# Substitutions in a minibinder against bacterial dihydrofolate reductase

The target is a bacterial dihydrofolate reductase.

Target sequence: MITIIVAIDRNNGIGYNNRLLAHIPGDLRRFREITMGHCLIMGKNTWESLPNRPLAGRKNIVLTDDERDYFSGAERALSIDEALGLCDPGREIFIMGGGSVYRQFLPKADRLMVTHIHREYQADTFFPKIDPKEWYVSEQEDFFSEDPSELSFSYTTYLRRR

Starting binder sequence: SNAELRRQGREPLNRILDVYDELQFGLMPPTVDDELVYRILAEMAKAGIELVKRKFGGPAAEELIREYEAALKDLQAAAERAKARKEARERRQ

The two are predicted to dock like this:
Amino acid sequence: MITIIVAIDRNNGIGYNNRLLAHIPGDLRRFREITMGHCLIMGKNTWESLPNRPLAGRKNIVLTDDERDYFSGAERALSIDEALGLCDPGREIFIMGGGSVYRQFLPKADRLMVTHIHREYQADTFFPKIDPKEWYVSEQEDFFSEDPSELSFSYTTYLRRR
Amino acid sequence: SNAELRRQGREPLNRILDVYDELQFGLMPPTVDDELVYRILAEMAKAGIELVKRKFGGPAAEELIREYEAALKDLQAAAERAKARKEARERRQ
């Protein structure tokens, strides 16, 4: 199973200057619990943005188009098919960005696990449109705060239509 | 009881790992001494192992101890990497 896991704002923004748009309470614990023991596929910029790498307990795979790249603690993949082939059978595959990697994997993904941040931020990197002809909401959990200083968000799972 | 194991063993491990994740994703203030925090978390993990071993038994407790031990190894490795980064910065000054 190939799952894209991503946090996006109201305009599908995912990042600005190689930084996440917002810190969402509990989102990192959720990410860890979902992905632990499985495979993570990410781009070079996402890999380099991690202060302490690799992400422990998961097989880290870094997608790049530069055959000279080396990523200590991760597997290097030069194509989508190579990245998918590096994951052990029976483990799930999670795509954690960035924008180019999301775009490349979207046609192959079975599931989208999206954190919808109910705010608009300045962004320079965006997630592709989630086409309702291709994807339907299978599960959603809303976190709305009446405190204007607290962020409202939703965890939405999309499955591919058949 | 499984509820007491969760409260006294599992939830403290989750809190340790939450802080670890914040450090890994660069969400802590830049004034934070990453090495010190990793070493504090490692000591907390050691204490958690001892508490679970002393107060609980059975397959659930044994699995939780293994999770603690894996976390401890990761925290100690992260502490060493943070120490090396700090020493490298000090040499450049």

All structures and binding outcomes here were predicted by computer, and none was measured.

## 1. F25I

With F25I, predicted affinity fell sharply, and the starting design remained the running best. Phe25, in the binder's first helix, had nestled among the target's Leu28, Phe31, Leu50 and Leu55. The mutant could not be placed reliably on the target. Isoleucine is also hydrophobic, but it is shorter and branches near the backbone, so it probably could not fill the space that the flat ring had occupied.

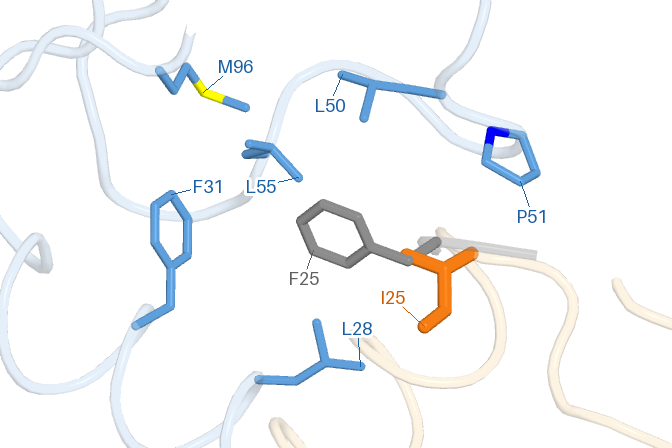
F25I, with the old side chain in gray, the new one in orange, and target residues including Leu28, Phe31, Leu50 and Leu55 in blue. In every panel, a dashed line is a polar contact in that particular model; the discussion ignores those that don't recur across predictions.

## 2. Q24S

Predicted affinity rose with Q24S, which became the running best. The binder's Gln24 had hydrogen-bonded to the backbone of target Asn52 and Pro54 and rested against Asn52 and Leu55. Serine made only a hydrogen bond to Asn52. Elsewhere on the binder, Tyr20 replaced Tyr38 as a hydrogen-bond partner of Asn52, and Phe25 reached target Met96. The smaller side chain may have let the helix settle more closely against the target.

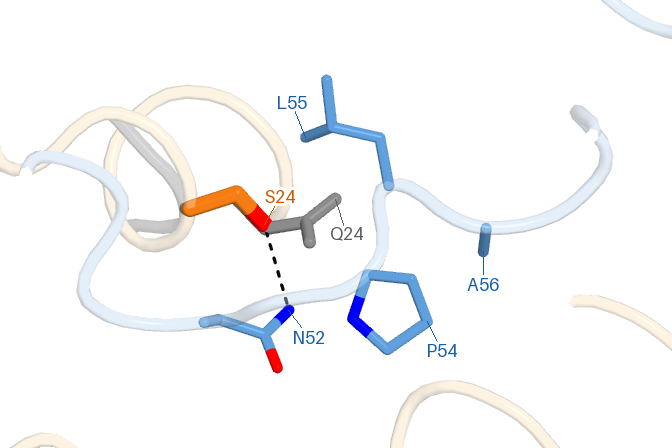
Q24S beside target Asn52, Pro54, Leu55 and Ala56.

## 3. F25I

Tried on the Ser24 background, F25I again brought a steep fall in predicted affinity and was discarded. The binder's Phe25 had by now added target Met96 to its hydrophobic neighbors, and isoleucine once more left no dependable model of the complex. The same result on both backgrounds suggested that the ring was an anchor.

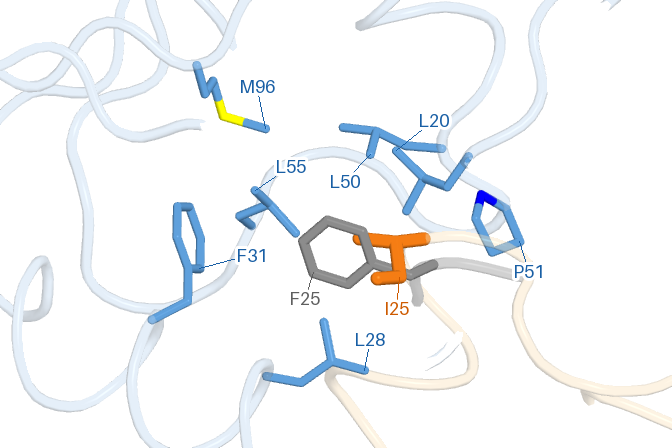
F25I amid target residues including Leu28, Phe31, Leu50, Leu55 and Met96.

## 4. A78V

A78V lowered predicted affinity greatly, so alanine stayed. Ala78, in the binder's third helix, had only grazed target Asn52, and the mutant's binding position was uncertain. So light a contact explained little. Valine's extra bulk may have crowded the target loop or the binder's own helices.

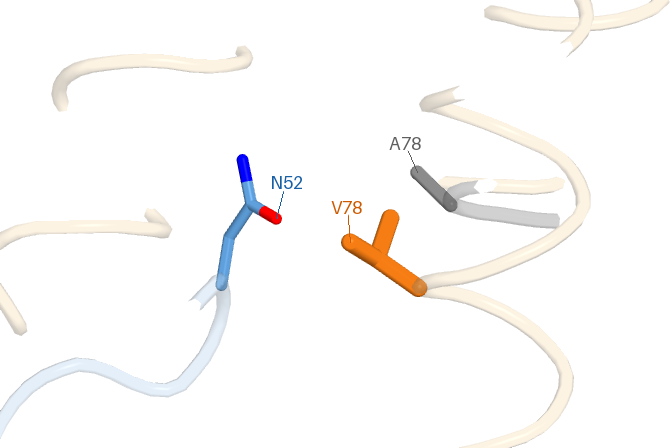
A78V near target Asn52.

## 5. R81A

Predicted affinity was essentially unchanged by R81A, and the running best stood. Arg81, in the binder's third helix, had hydrogen-bonded to target Asn52, whereas alanine made no lasting contact. Asn52 also lost its bonds to binder Tyr20 and Ser24 but gained bonds with Leu23, Asp34 and Tyr38, the first through the backbone. This exchange of partners may have made up for the missing arginine.

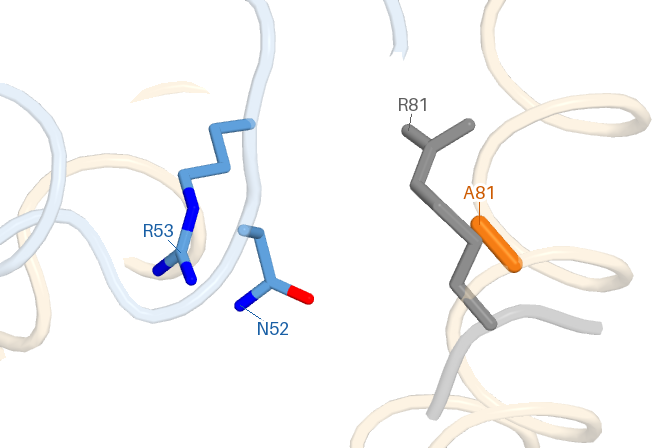
R81A with target Asn52 and Arg53.

## 6. D21E

D21E made predicted affinity fall and was not kept. Asp21, in the binder's first helix, had lain against target Leu28 and Arg32 and formed a salt bridge with Arg32. Glutamate still touched both, but its salt bridge went to target Arg58. Binder Asn14 lost contact with target Arg29, binder Leu17 lost its backbone hydrogen bond to Arg32, and the bonds around Asn52 were reshuffled. The charge was the same, so the added length probably disturbed the fit along the target's helix.

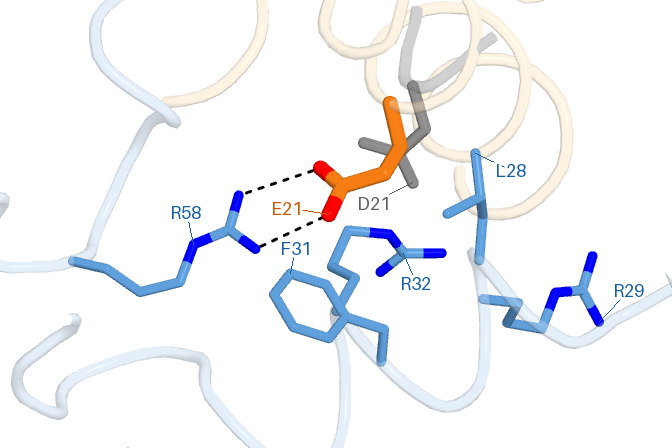
D21E with target Leu28, Arg29, Phe31, Arg32 and Arg58.

## 7. F25Y

A large fall in predicted affinity followed F25Y, and the binder retained Phe25. The hydrophobic contacts with target Leu28, Phe31, Leu50, Leu55 and Met96 gave way to a complex that could not be modelled with assurance. Tyrosine preserves the ring but adds a hydroxyl, which may have found neither room nor a polar partner. Together with isoleucine, it pointed to a pocket selective for both shape and nonpolar character.

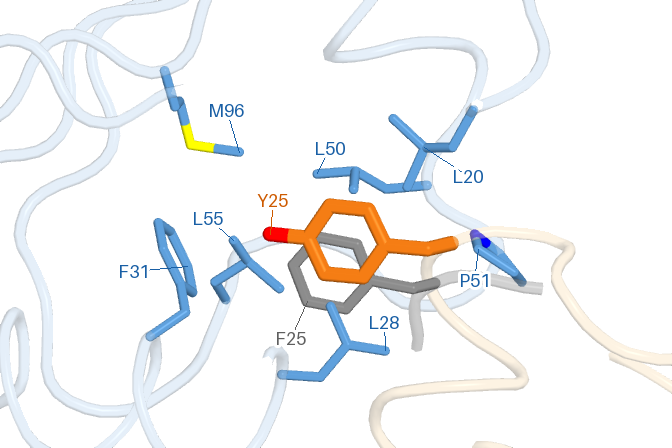
F25Y surrounded by target residues including Leu28, Phe31, Leu50, Leu55 and Met96.

## 8. R81S

R81S left predicted affinity about level and was not carried forward. The binder lost the hydrogen bond from Arg81 to target Asn52, and serine made no regular contact in its place. No compensating bonds appeared this time, which suggested that the arginine's bond had been worth little.

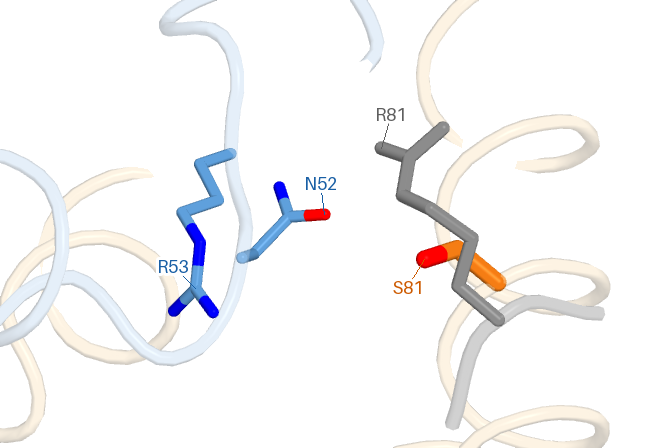
R81S alongside target Asn52 and Arg53.

## 9. Y38N

Predicted affinity fell with Y38N, leaving the running best as it was. Tyr38, in the binder's second helix, had leaned against target Asn52, and asparagine hydrogen-bonded to that residue instead. Binder Tyr20 and Arg81 lost their bonds to Asn52, although Tyr20 now touched it and Ser24 shifted to its backbone. The new bond apparently did not repay the loss of the ring and the rearrangement around it.

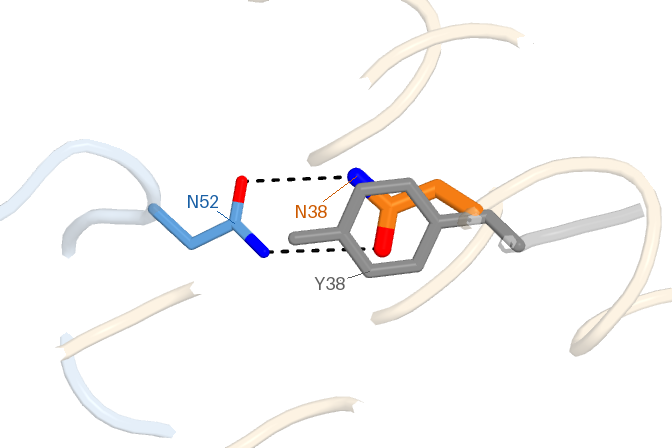
Y38N next to target Asn52.

## 10. L27D

L27D sent predicted affinity far down and was set aside. Leu27, in the loop after the binder's first helix, had made contact with target His23 and Leu28. With aspartate, no trustworthy bound arrangement emerged. A short, charged side chain would cover Leu28 poorly and be costly to remove from water, which may account for the fall.

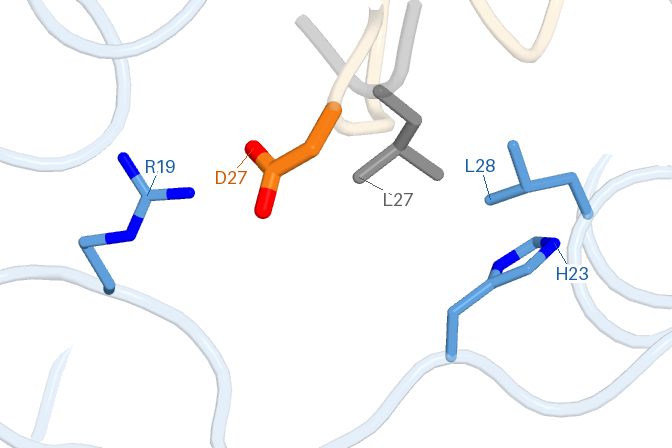
L27D, laid onto the earlier design's pose, with target Arg19, His23 and Leu28.

## 11. D21Y

With D21Y, predicted affinity dropped heavily, and the binder kept Asp21. Tyrosine removed the charge that had paired with target Arg32 and introduced a bulky ring where aspartate had fitted against Leu28 and Arg32. The mutant's placement was too uncertain to interpret. Since glutamate had also done worse, the site seemed to favor a side chain both short and acidic.

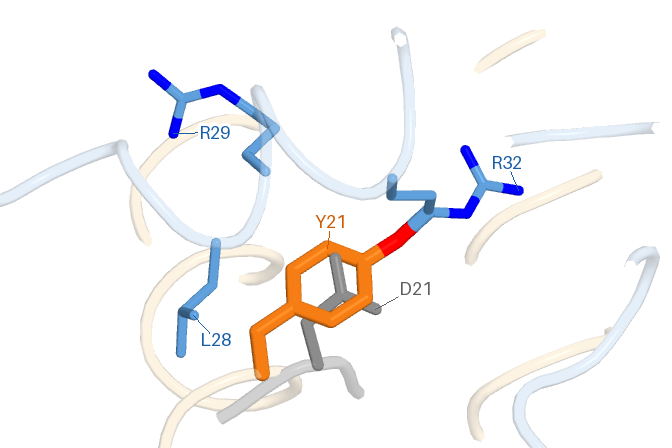
D21Y facing target Leu28, Arg29 and Arg32.

## 12. E4L

E4L raised predicted affinity and joined Q24S in the running best. Near the start of the binder's first helix, neither glutamate nor leucine touched the target consistently. Binder Tyr38 regained a hydrogen bond to target Asn52, but the contacts did not reveal how so remote a substitution helped.

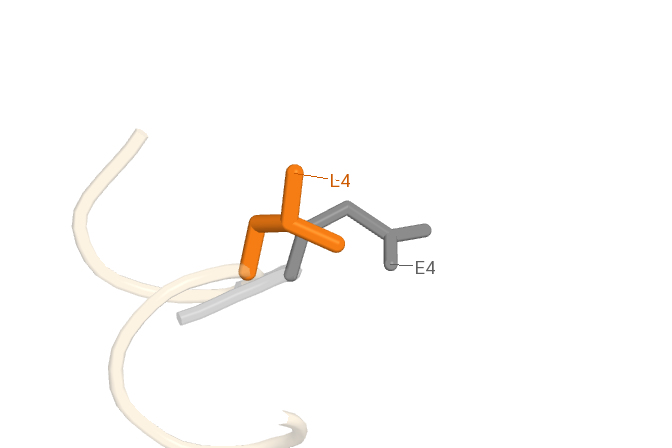
E4L, with no target residue close enough to be drawn.

## 13. A78L

Predicted affinity fell a long way with A78L, which was dropped. Where the binder's Ala78 had brushed target Asn52, leucine brushed Pro54 and Ala56. Binder Tyr38 and Arg81 lost hydrogen bonds to Asn52, and Arg85 lost one to the backbone of target Pro51. New bonds formed from binder Leu23 and Asp34 to Asn52, and from Tyr20 to the backbone of Ala56. As with valine, the likeliest reading was that this position had little room beyond a methyl group.

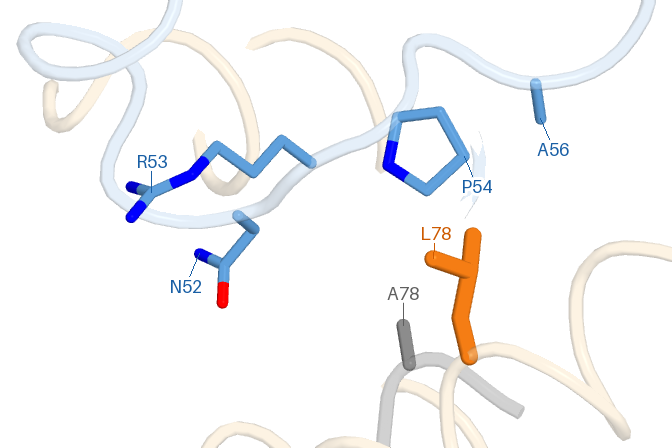
A78L near target Asn52, Arg53, Pro54 and Ala56.

## 14. D74Y

D74Y produced a rise in predicted affinity and was added to the running best. Asp74, in the binder's third helix, had touched target Ala56, and tyrosine extended across both Ala56 and Gly57. Binder Leu23, Asp34 and Arg85 gained hydrogen bonds to target Asn52, while Arg81 lost its own. Alanine and glycine offer no charge for an aspartate to pair with, so a broad ring probably suited this stretch better.

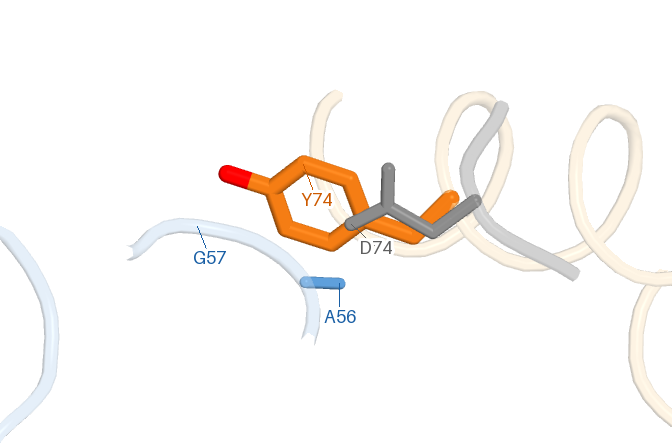
D74Y against target Ala56 and Gly57.

## 15. Y20M

Predicted affinity rose with Y20M, and this mutant became the running best. Like the tyrosine before it, Met20 in the binder's first helix rested on target Ala56. Binder Tyr74 gained a hydrogen bond to the backbone of target Pro54, perhaps because the slimmer, flexible methionine gave it room. The rise came despite losing the links from binder Glu11, Leu27 and Tyr38 to target Arg29, His23 and Asn52, respectively a salt bridge, a side-chain contact and a hydrogen bond.

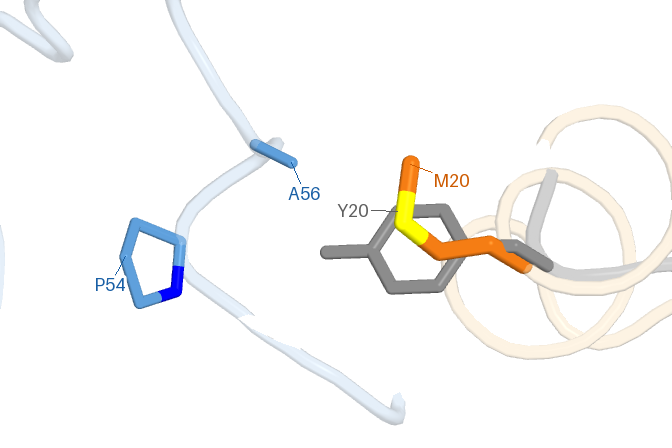
Y20M beside target Pro54 and Ala56.

## 16. R66K

R66K had no appreciable effect on predicted affinity, so arginine remained. Neither residue, in the binder's third helix, held a contact with the target, and the positive charge was conserved. Binder Leu27 touched target His23 again, with no evident benefit.

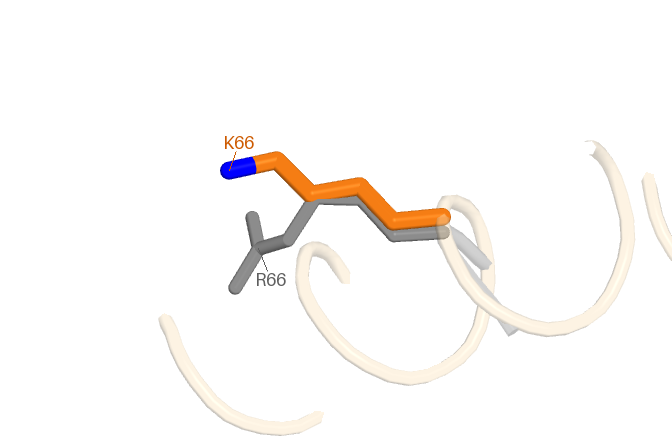
R66K, too distant from the target for any of its residues to be drawn.

## 17. R81H

Predicted affinity fell with R81H, and the substitution was not adopted. In the running best, the binder's Arg81 had hydrogen-bonded to the backbone of target Arg53, while histidine made no persistent contact. Alanine and serine had been tolerated earlier, when arginine's partner was Asn52. The bond to Arg53 may have mattered more, or the histidine ring may have fitted poorly, and the contacts could not separate these possibilities.

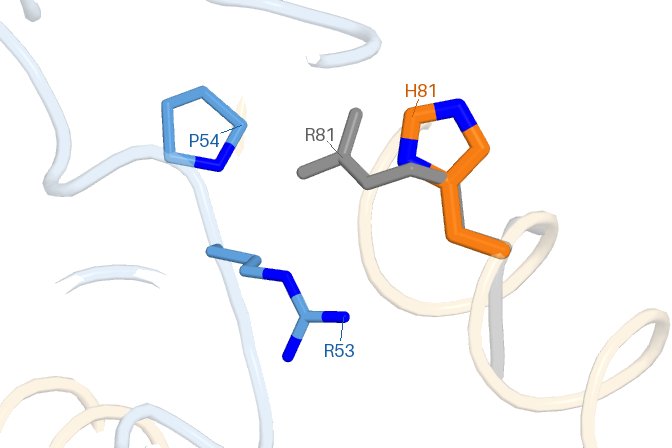
R81H with target Arg53 and Pro54.

## 18. E22D

With E22D, predicted affinity held roughly steady, and the running best was unchanged. Glutamate and aspartate at this position in the binder's first helix both only skimmed target Leu28. Shortening so peripheral a side chain while keeping its charge apparently mattered little.

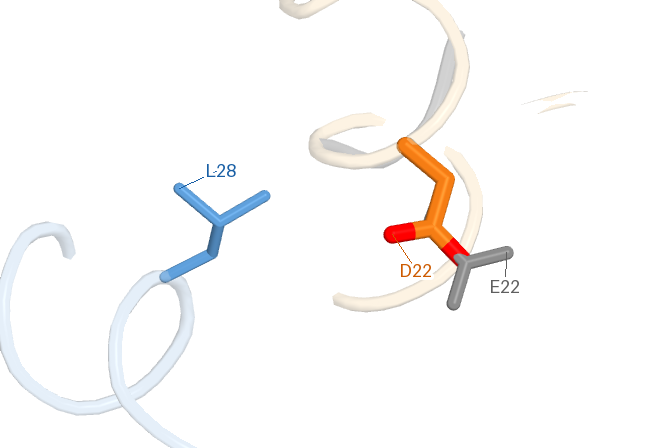
E22D near target Leu28.

## The final design and what the target favors

The best design overall carried E4L+Y20M+Q24S+D74Y. Its predicted affinity was far above that of the start, and its interface was modelled with confidence.

Final binder sequence: SNALLRRQGREPLNRILDVMDELSFGLMPPTVDDELVYRILAEMAKAGIELVKRKFGGPAAEELIREYEAALKYLQAAAERAKARKEARERRQ

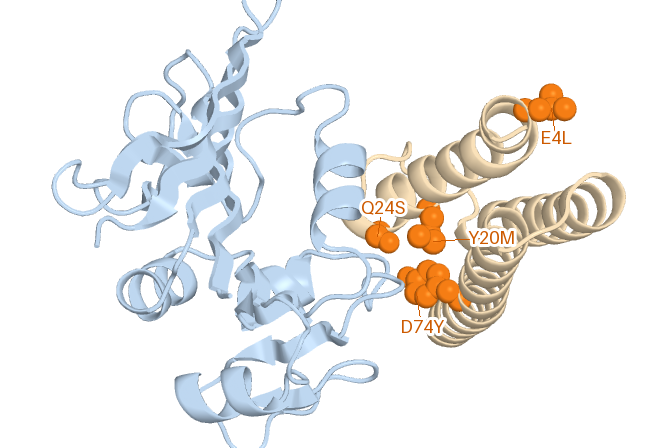
The whole final complex, with the target in pale blue, the binder in pale orange, and the side chains that differ from the start as orange spheres.

The predictions favored a hydrophobic anchor, with binder Phe25 among target Leu28, Phe31, Leu50 and Leu55, and binder Leu27 against Leu28. Beside it, the target's Arg29 and Arg32 were met by acidic side chains: binder Asp18 paired with both, and Asp21 with Arg32. Binder Asn14 and Leu17 also lined this patch, although they and Asp18 were never substituted.

Along the target loop from Asn52 to Gly57, the predictions favored a small serine at binder position 24, a flexible methionine at 20, and tyrosines at 38 and 74. Binder Leu23, Asp34 and Arg85 hydrogen-bonded to Asn52 in the final design, but that residue changed partners readily, and a new bond to it was no assurance of higher predicted affinity. Leucine at binder position 4 was also preferred, for reasons the contacts did not show.

The modelled preferences argued against isoleucine or tyrosine at binder position 25, aspartate at 27, longer or bulkier side chains at 21, asparagine at 38 and histidine at 81. They also favored keeping position 78 as small as alanine, even though it hardly met the target.